# A minibinder for an ArsR-type helix-turn-helix protein

The target was an HTH arsR-type domain-containing protein from Actinomycetes.

Target sequence: MQVPLYQAKAEFFRMLGHPVRIRVLELLQHGPVPVRDLLDDIAIEPSSLSQQLAVLRRSGIVVSLREGSTVRYALAGGDVADLLRAARRILTELLAGQSELLAELRQADASAEGRVAGQASRPVEDRAAGPAGGPGAAAVVAGEPAPEAAARP

Starting binder sequence: MSRKEKEELAGALLIGIFLLARPADVVMDEIDELKEILRKLEKEDGGGENKEDEKKVERKIAKLNKILDRLNKKADKVVDEKEKVIDELNQ

Computed backbone of the complex, before any changes:
Amino acid sequence: MQVPLYQAKAEFFRMLGHPVRIRVLELLQHGPVPVRDLLDDIAIEPSSLSQQLAVLRRSGIVVSLREGSTVRYALAGGDVADLLRAARRILTELLAGQSELLAELRQADASAEGRVAGQASRPVEDRAAGPAGGPGAAAVVAGEPAPEAAARP
Amino acid sequence: MSRKEKEELAGALLIGIFLLARPADVVMDEIDELKEILRKLEKEDGGGENKEDEKKVERKIAKLNKILDRLNKKADKVVDEKEKVIDELNQ
């Protein structure tokens, strides 16, 4: 019995889609971190963190490192860090597009009150943010133009 | 079992590990909710009037921890089986 790769990807992303797991992975991007430092940042009960670390360890994307009486956690490899950086870039672009919409709405309100409507300041009409421009923002430069972006999962 | 069948089994076991996180998350969320209820009952219990309610909540938490333990043991067993299959593939 063979599971299609897109279904495996969906289940992998569902497993990652827990806020504590995301924050743990972010804290591990720069090297091994002791469990106590994870607890200090996340501020959850130790048993809850232990459970989340167990899920991540069982999935194979983190490892535990025993150093005497201290346990550190580390990413098993660098690809998860790359995934998190890509996700951050996508969210940043989506939020920037929303800020431009909000600025346009504020300018429309000012025009209705007799003020000169400003252009949407520096709209990303310049799609020359490189051939690899931001994904997902259909009104903004896509690094992979719409004809090629259809291959995105 | 052929090499191809072992590869398919290892993949299925990995997916199973991901899937087991779902019910564990649900149980943990319910435990967290009940712990908050318990904290409020204990804070407002100036004369011990909430003792029966506190015990009921504590028993529910205990039952849920037992379910979580079973889920964790099941997940550990799936990990062990996956590692066994991977070891056989690497021979």

All structures and binding outcomes described here were computed, not measured.

## Phe18Gln/Ala21Asp/Met28Gln

On the binder's first helix, Phe18 lay against target Glu11, Phe12, Met15 and Ser59, Ala21 grazed the surface, and Met28 met target Ser48 and Gln51. Following the three swaps, the complex showed essentially unchanged predicted binding, and the starting design was kept.

Gln18 retained only target Glu11, and Gln28 only target Gln51. Asp21 formed a salt bridge with target Arg58, which may have offset the lost packing.

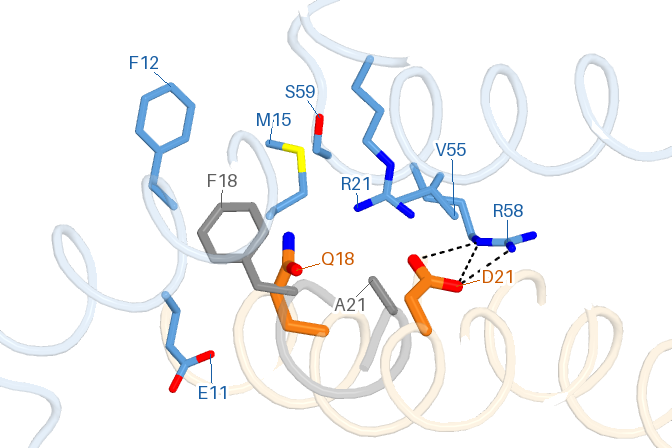
Phe18Gln/Ala21Asp near target Glu11, Phe12, Met15 and Arg58, with old side chains gray, new ones orange and target residues blue. In every panel, a dashed line is a polar contact in that particular model; the text goes by what most predictions agree on, which may be fewer bonds.

## Ala21Trp/Asp25Asn/Asp76Gln

Besides the small Ala21, this variant replaced two binder acids: Asp25, paired with target Arg21, and second-helix Asp76, paired with target Arg58. Given these swaps, binding was expected to be greatly diminished.

No reliable pose emerged, so contacts could not explain the loss. Tryptophan's bulk and the removal of two charges were both plausible causes.

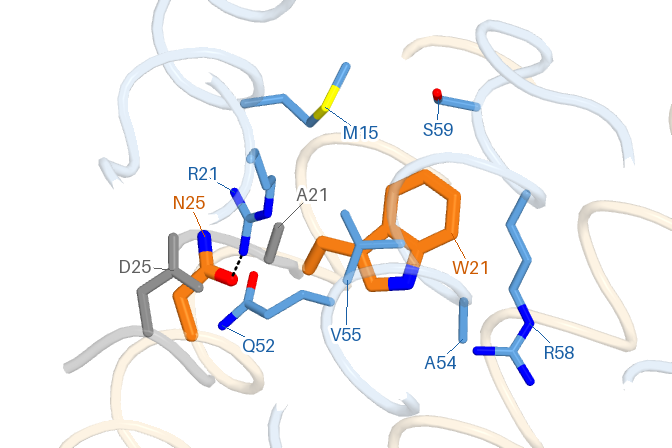
Ala21Trp/Asp25Asn with target Met15, Arg21, Val55 and Arg58.

## Phe18Leu/Lys43Ala

Binder Phe18 occupied the patch around target Phe12 and Met15, while Lys43, farther along the first helix, had no steady partner. The variant outperformed the starting design in predicted binding and became the best design so far.

Leu18 kept target Glu11, Phe12 and Met15 but lost Ser59, and Ala43 made no lasting contact. A smaller hydrophobic side chain may have fitted the patch more comfortably, though neither swap was tested alone.

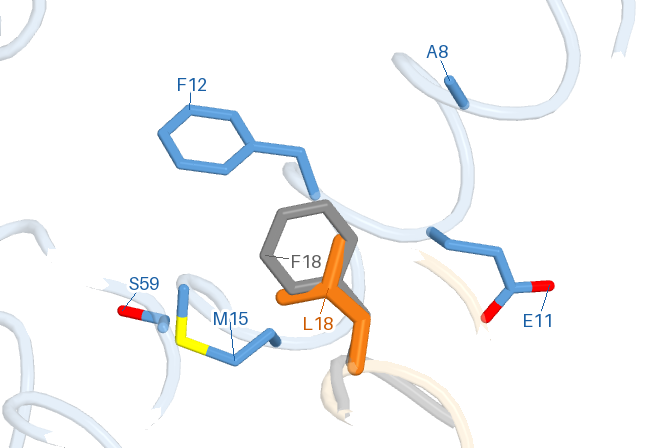
Phe18Leu near target Glu11, Phe12 and Met15, with the earlier binder superimposed on the variant's pose.

## Ile17Val/Asp76Ala

Binder Ile17 and Asp76 held target Arg58 from different helices, by packing and by a salt bridge respectively. Under these swaps, modelled binding was far worse than for the best design so far.

Val17 still reached the arginine, but Ala76 hardly did, and the binder shifted. Losing the charge pair was the likelier cause.

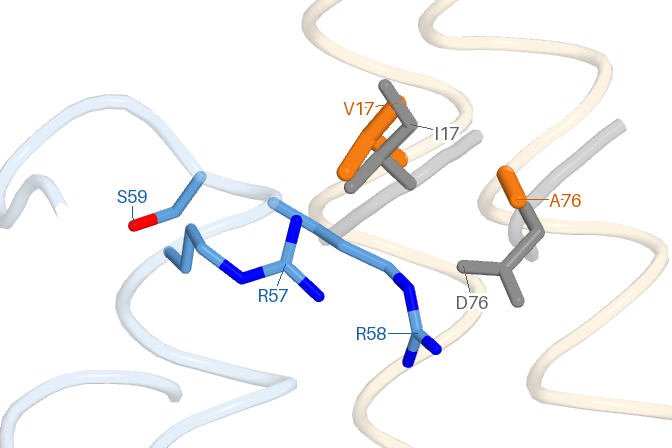
Ile17Val/Asp76Ala beside target Arg57, Arg58 and Ser59.

## Leu19Gly/Arg22Glu/Asp25Thr

On the first helix, Leu19 touched target Glu11, Arg22 paired with that glutamate despite the like charge of target Arg14 nearby, and Asp25 paired with target Arg21. With the swaps introduced, predicted affinity fell.

Glu22 now paired with target Arg14, while Thr25 touched target His18 and hydrogen-bonded to Arg21. These and other gains apparently did not repay the loss of two salt bridges and the leucine's packing. Glycine may also have loosened the helix.

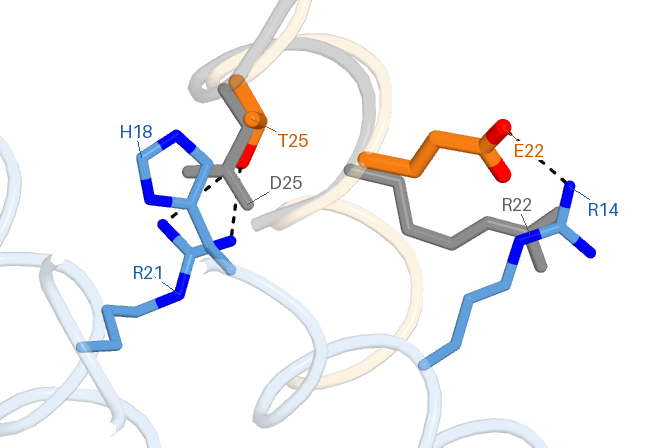
Arg22Glu/Asp25Thr near target Arg14, His18 and Arg21, with the earlier binder superimposed on the variant's pose.

## Val79Asp/Glu83Tyr

On the binder's second helix, Val79 rested against target Arg58, and Glu83 had no stable contact. The net effect of swapping them was to reduce predicted binding.

Asp79 still touched target Arg58 and gained a salt bridge to target Arg57, while Tyr83 found no partner. Binder Asn72 lost its packing against target Arg58, suggesting that the arrangement around this arginine had been disturbed.

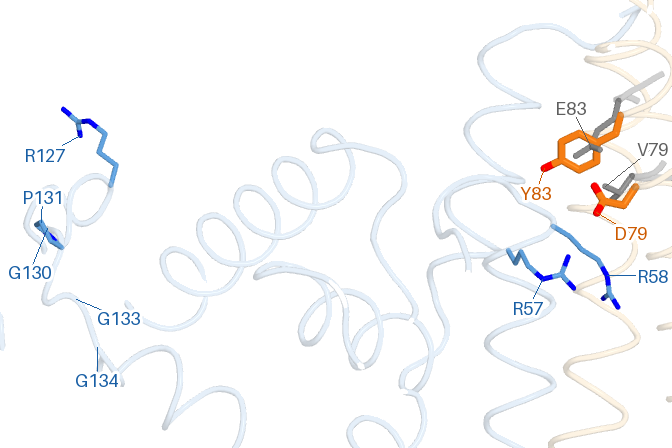
Val79Asp/Glu83Tyr with target Arg57, Arg58, Arg127 and Pro131.

## Glu8Ile/Ala21Met/Leu68His

Binder Glu8 brushed target Gln2, Ala21 brushed target Met15 and Val55, and second-helix Leu68 lay against target Gln51. In the prediction, this variant fell far short of the best design so far.

Met21 reached target Val55, Arg58 and Ser59, but Ile8 and His68 made little contact. The binder moved, losing its salt bridge to target Glu45 and a hydrogen bond to target Gln51. Crowding at position 21 or weaker packing at 68 could have displaced it.

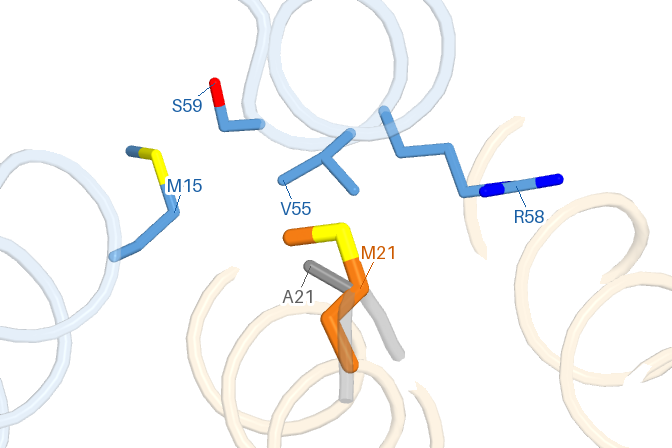
Ala21Met among target Met15, Val55, Arg58 and Ser59.

## Asp25Gln/Lys35Arg

Both first-helix residues formed salt bridges, Asp25 with target Arg21 and Lys35 with Glu45 in a target loop. Following the swaps, the complex showed severely impaired predicted binding.

In a shifted pose, Gln25 hydrogen-bonded to target His18, Arg21 and Gln52, and Arg35 to target Ser47 and Ser48. The new hydrogen bonds were apparently a poor substitute for the original charge pairing.

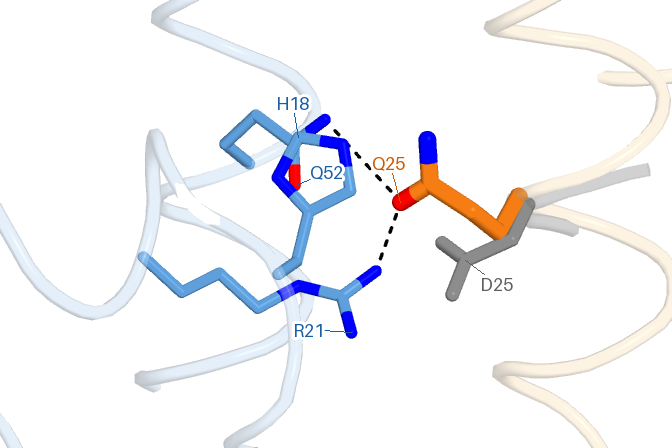
Asp25Gln beside target His18, Arg21 and Gln52.

## Ile15Tyr/Lys35Phe

Ile15, on the first helix, touched target Val3 and Ala8, while Lys35 paired with target Glu45. Given these swaps, binding was expected to improve, and both were carried forward.

Tyr15 extended its contact to target Gln7 and Glu11, Phe35 lay against target Glu45, and binder Asp29 gained a hydrogen bond to target His18. Broader aromatic packing probably outweighed the lost salt bridge, although each ring's share was unknown.

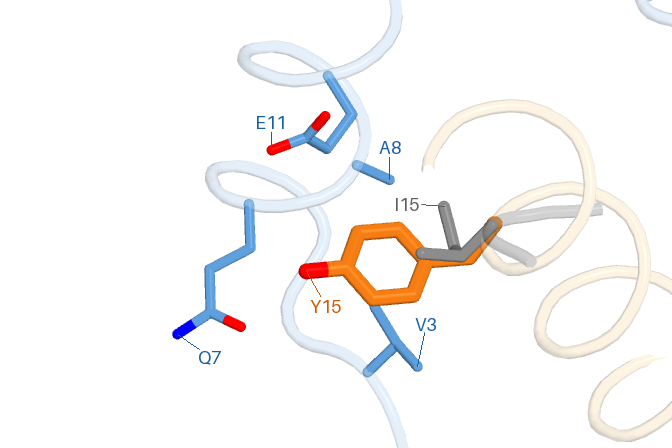
Ile15Tyr with target Val3, Gln7, Ala8 and Glu11.

## Ala21Gln/Glu36Ala/Lys84Ala

Binder Ala21 only skimmed target Met15 and Val55. Glu36 and Lys84, one on each binder helix, had no steady target partners. The variant outperformed the best design so far in computed binding and replaced it.

Gln21 settled against target Val55, perhaps filling spare room with a flexible, polar side chain. Neither new alanine engaged the target, but both could have contributed by favoring helix formation.

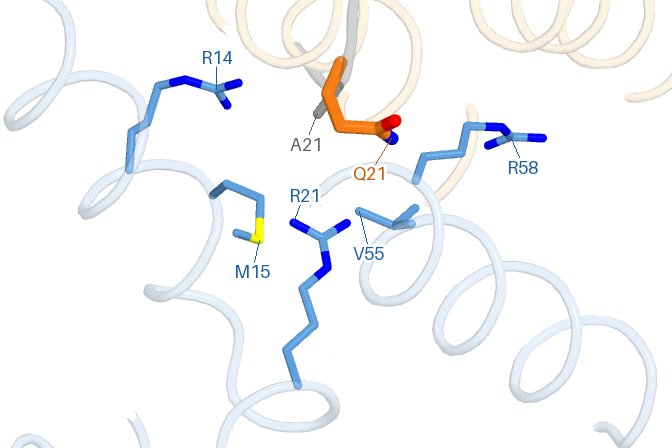
Ala21Gln among target Met15, Arg21, Val55 and Arg58.

## Arg22Gln/Phe35Glu

Binder Arg22 formed a salt bridge with target Glu11, and Phe35 rested on target Glu45. Under these swaps, predicted binding was much worse.

Gln22 held target Glu11 by a hydrogen bond instead, and Glu35 remained against target Glu45. The variant probably suffered from giving up a charge pair while bringing two acids together.

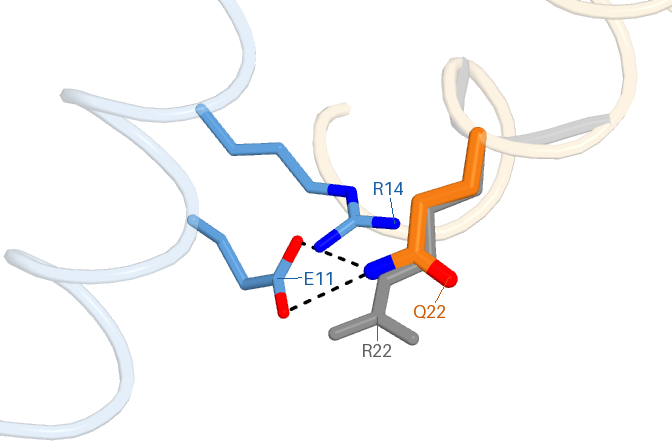
Arg22Gln beside target Glu11 and Arg14.

## Gln21Tyr/Arg22Tyr/Asn72Leu

Binder Gln21 touched target Val55, Arg22 paired with target Glu11, and second-helix Asn72 hydrogen-bonded to target Gln51 and Arg58. With the swaps introduced, predicted affinity fell steeply.

The binder could not be placed with confidence, leaving its contacts unknown. Adjacent rings may have crowded the interface, and a leucine side chain could not have supplied asparagine's hydrogen bonds.

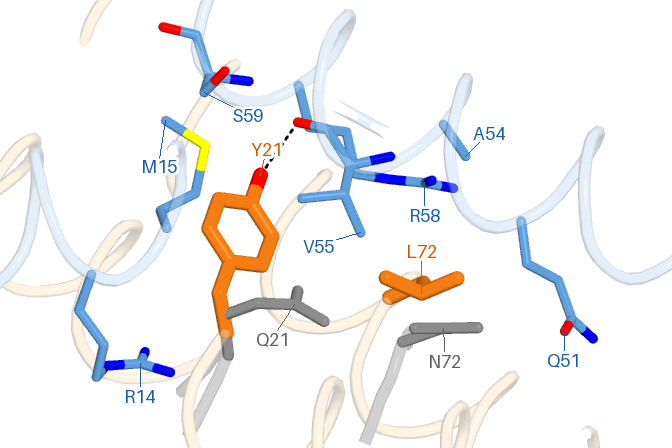
Gln21Tyr/Asn72Leu with target Gln51, Val55 and Arg58.

## Lys4Glu/Met28Gln

Lys4, early in the first helix, made no lasting contact, whereas Met28 now lay across target Gln51, Gln52 and Val55. In effect, these swaps left predicted binding as it was, and they were not kept.

Glu4 stayed unengaged. Gln28 touched target Gln51 and hydrogen-bonded to target Ser48, seemingly an even trade on this largely polar patch.

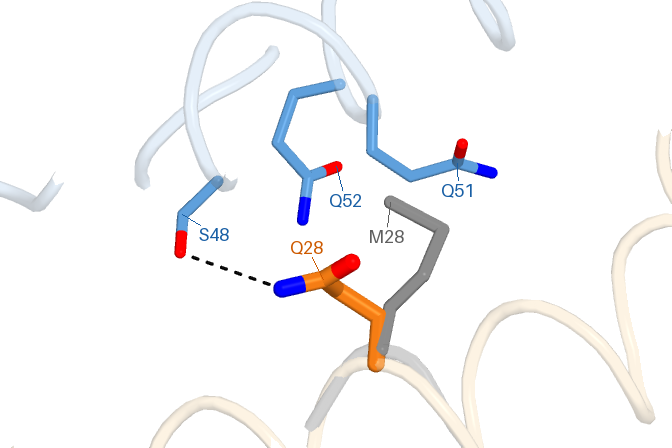
Met28Gln near target Ser48, Gln51 and Gln52, with the earlier binder superimposed on the variant's pose.

## Gln21Phe/Phe35Arg

Binder Gln21 contacted target Val55, and Phe35 contacted target Glu45. Following the swaps, the modelled complex showed greatly impaired binding.

Phe21 spread over target Met15, Val55, Arg58 and Ser59, while Arg35 touched target Glu45 and hydrogen-bonded to Ser47. Binder Leu14 and Met28 both lost packing, suggesting that the ring made its contacts at their expense. An effect of Arg35 could not be excluded.

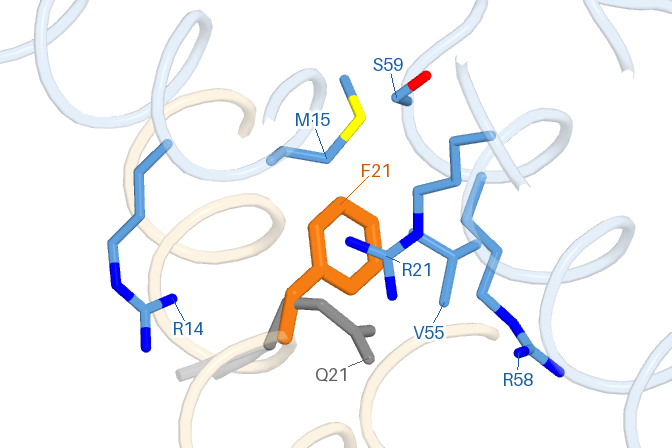
Gln21Phe among target Met15, Val55, Arg58 and Ser59.

## Phe35Asn/Asn72Gln/Asp76Gln

Binder Phe35 lay on target Glu45, while Asn72 and Asp76 held target Arg58 by a hydrogen bond and a salt bridge. Given these swaps, expected binding was sharply diminished.

Asn35 still touched target Glu45, and Gln72 kept a hydrogen bond to target Gln51. Both polar links to target Arg58 were gone, however, which offered the likeliest explanation.

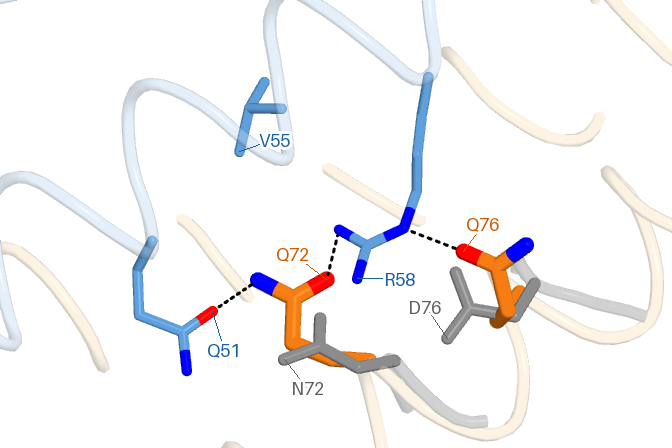
Asn72Gln/Asp76Gln beside target Gln51, Val55 and Arg58.

## Tyr15Phe/Arg22Asn/Asp76His

Binder Tyr15 covered target Val3, Gln7, Ala8 and Glu11, while Arg22 and Asp76 paired with target Glu11 and Arg58. The variant was predicted to underperform the best design so far by a wide margin.

There was no dependable pose to interpret. Removing two salt bridges seemed a more probable cause than removing the tyrosine hydroxyl.

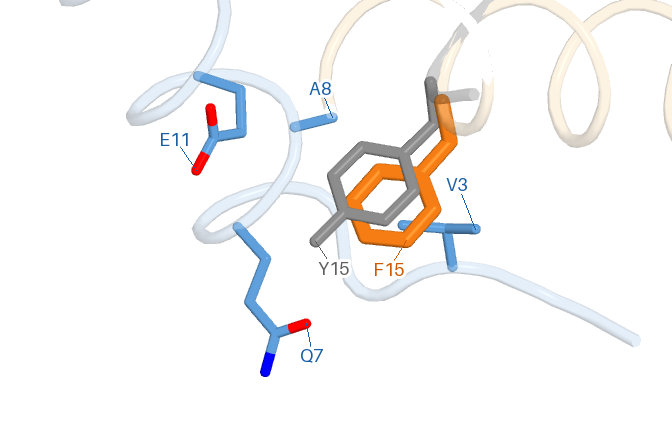
Tyr15Phe near target Val3, Gln7, Ala8 and Glu11, with the variant superimposed on the earlier design's pose.

## What the predictions favored

The best design overall carried Ile15Tyr/Phe18Leu/Ala21Gln/Lys35Phe/Glu36Ala/Lys43Ala/Lys84Ala. Its predicted binding was far better than the starting design's, and its interface was modelled with confidence.

Final binder sequence: MSRKEKEELAGALLYGILLLQRPADVVMDEIDELFAILRKLEAEDGGGENKEDEKKVERKIAKLNKILDRLNKKADKVVDEKEAVIDELNQ

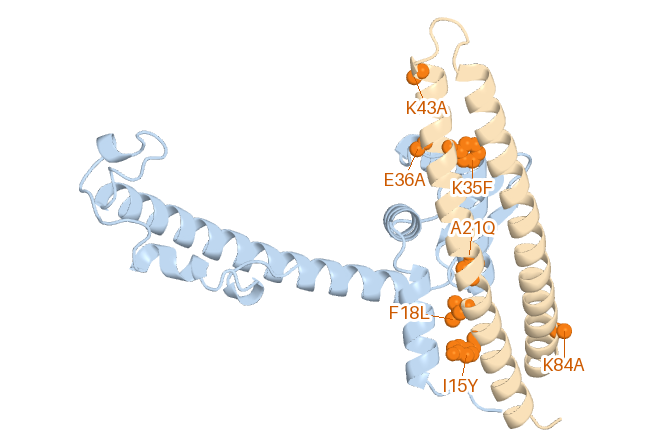
The whole final complex, with the target pale blue, the binder pale orange and side chains that differ from the start as orange spheres.

Because swaps always came in groups, preferences at single positions remained inferences. The predictions favored three charged anchors on the binder: Arg22 for target Glu11, Asp25 for target Arg21 and Arg14, and Asp76 for target Arg58. Every variant that replaced one fared worse. Binder Ile17, Asn72 and Val79 completed the setting around target Arg58.

For packing, the predictions favored binder Tyr15 near the target's N-terminus, Leu18 against target Phe12 and Met15, Gln21 against target Val55, and Phe35 against target Glu45. Binder position 28 tolerated methionine or glutamine.

The predictions argued against neutralizing or reversing the anchors, placing methionine or an aromatic ring at binder position 21, and placing arginine, glutamate or asparagine at 35. New contacts were no assurance of better predicted binding when they displaced those already holding the interface together.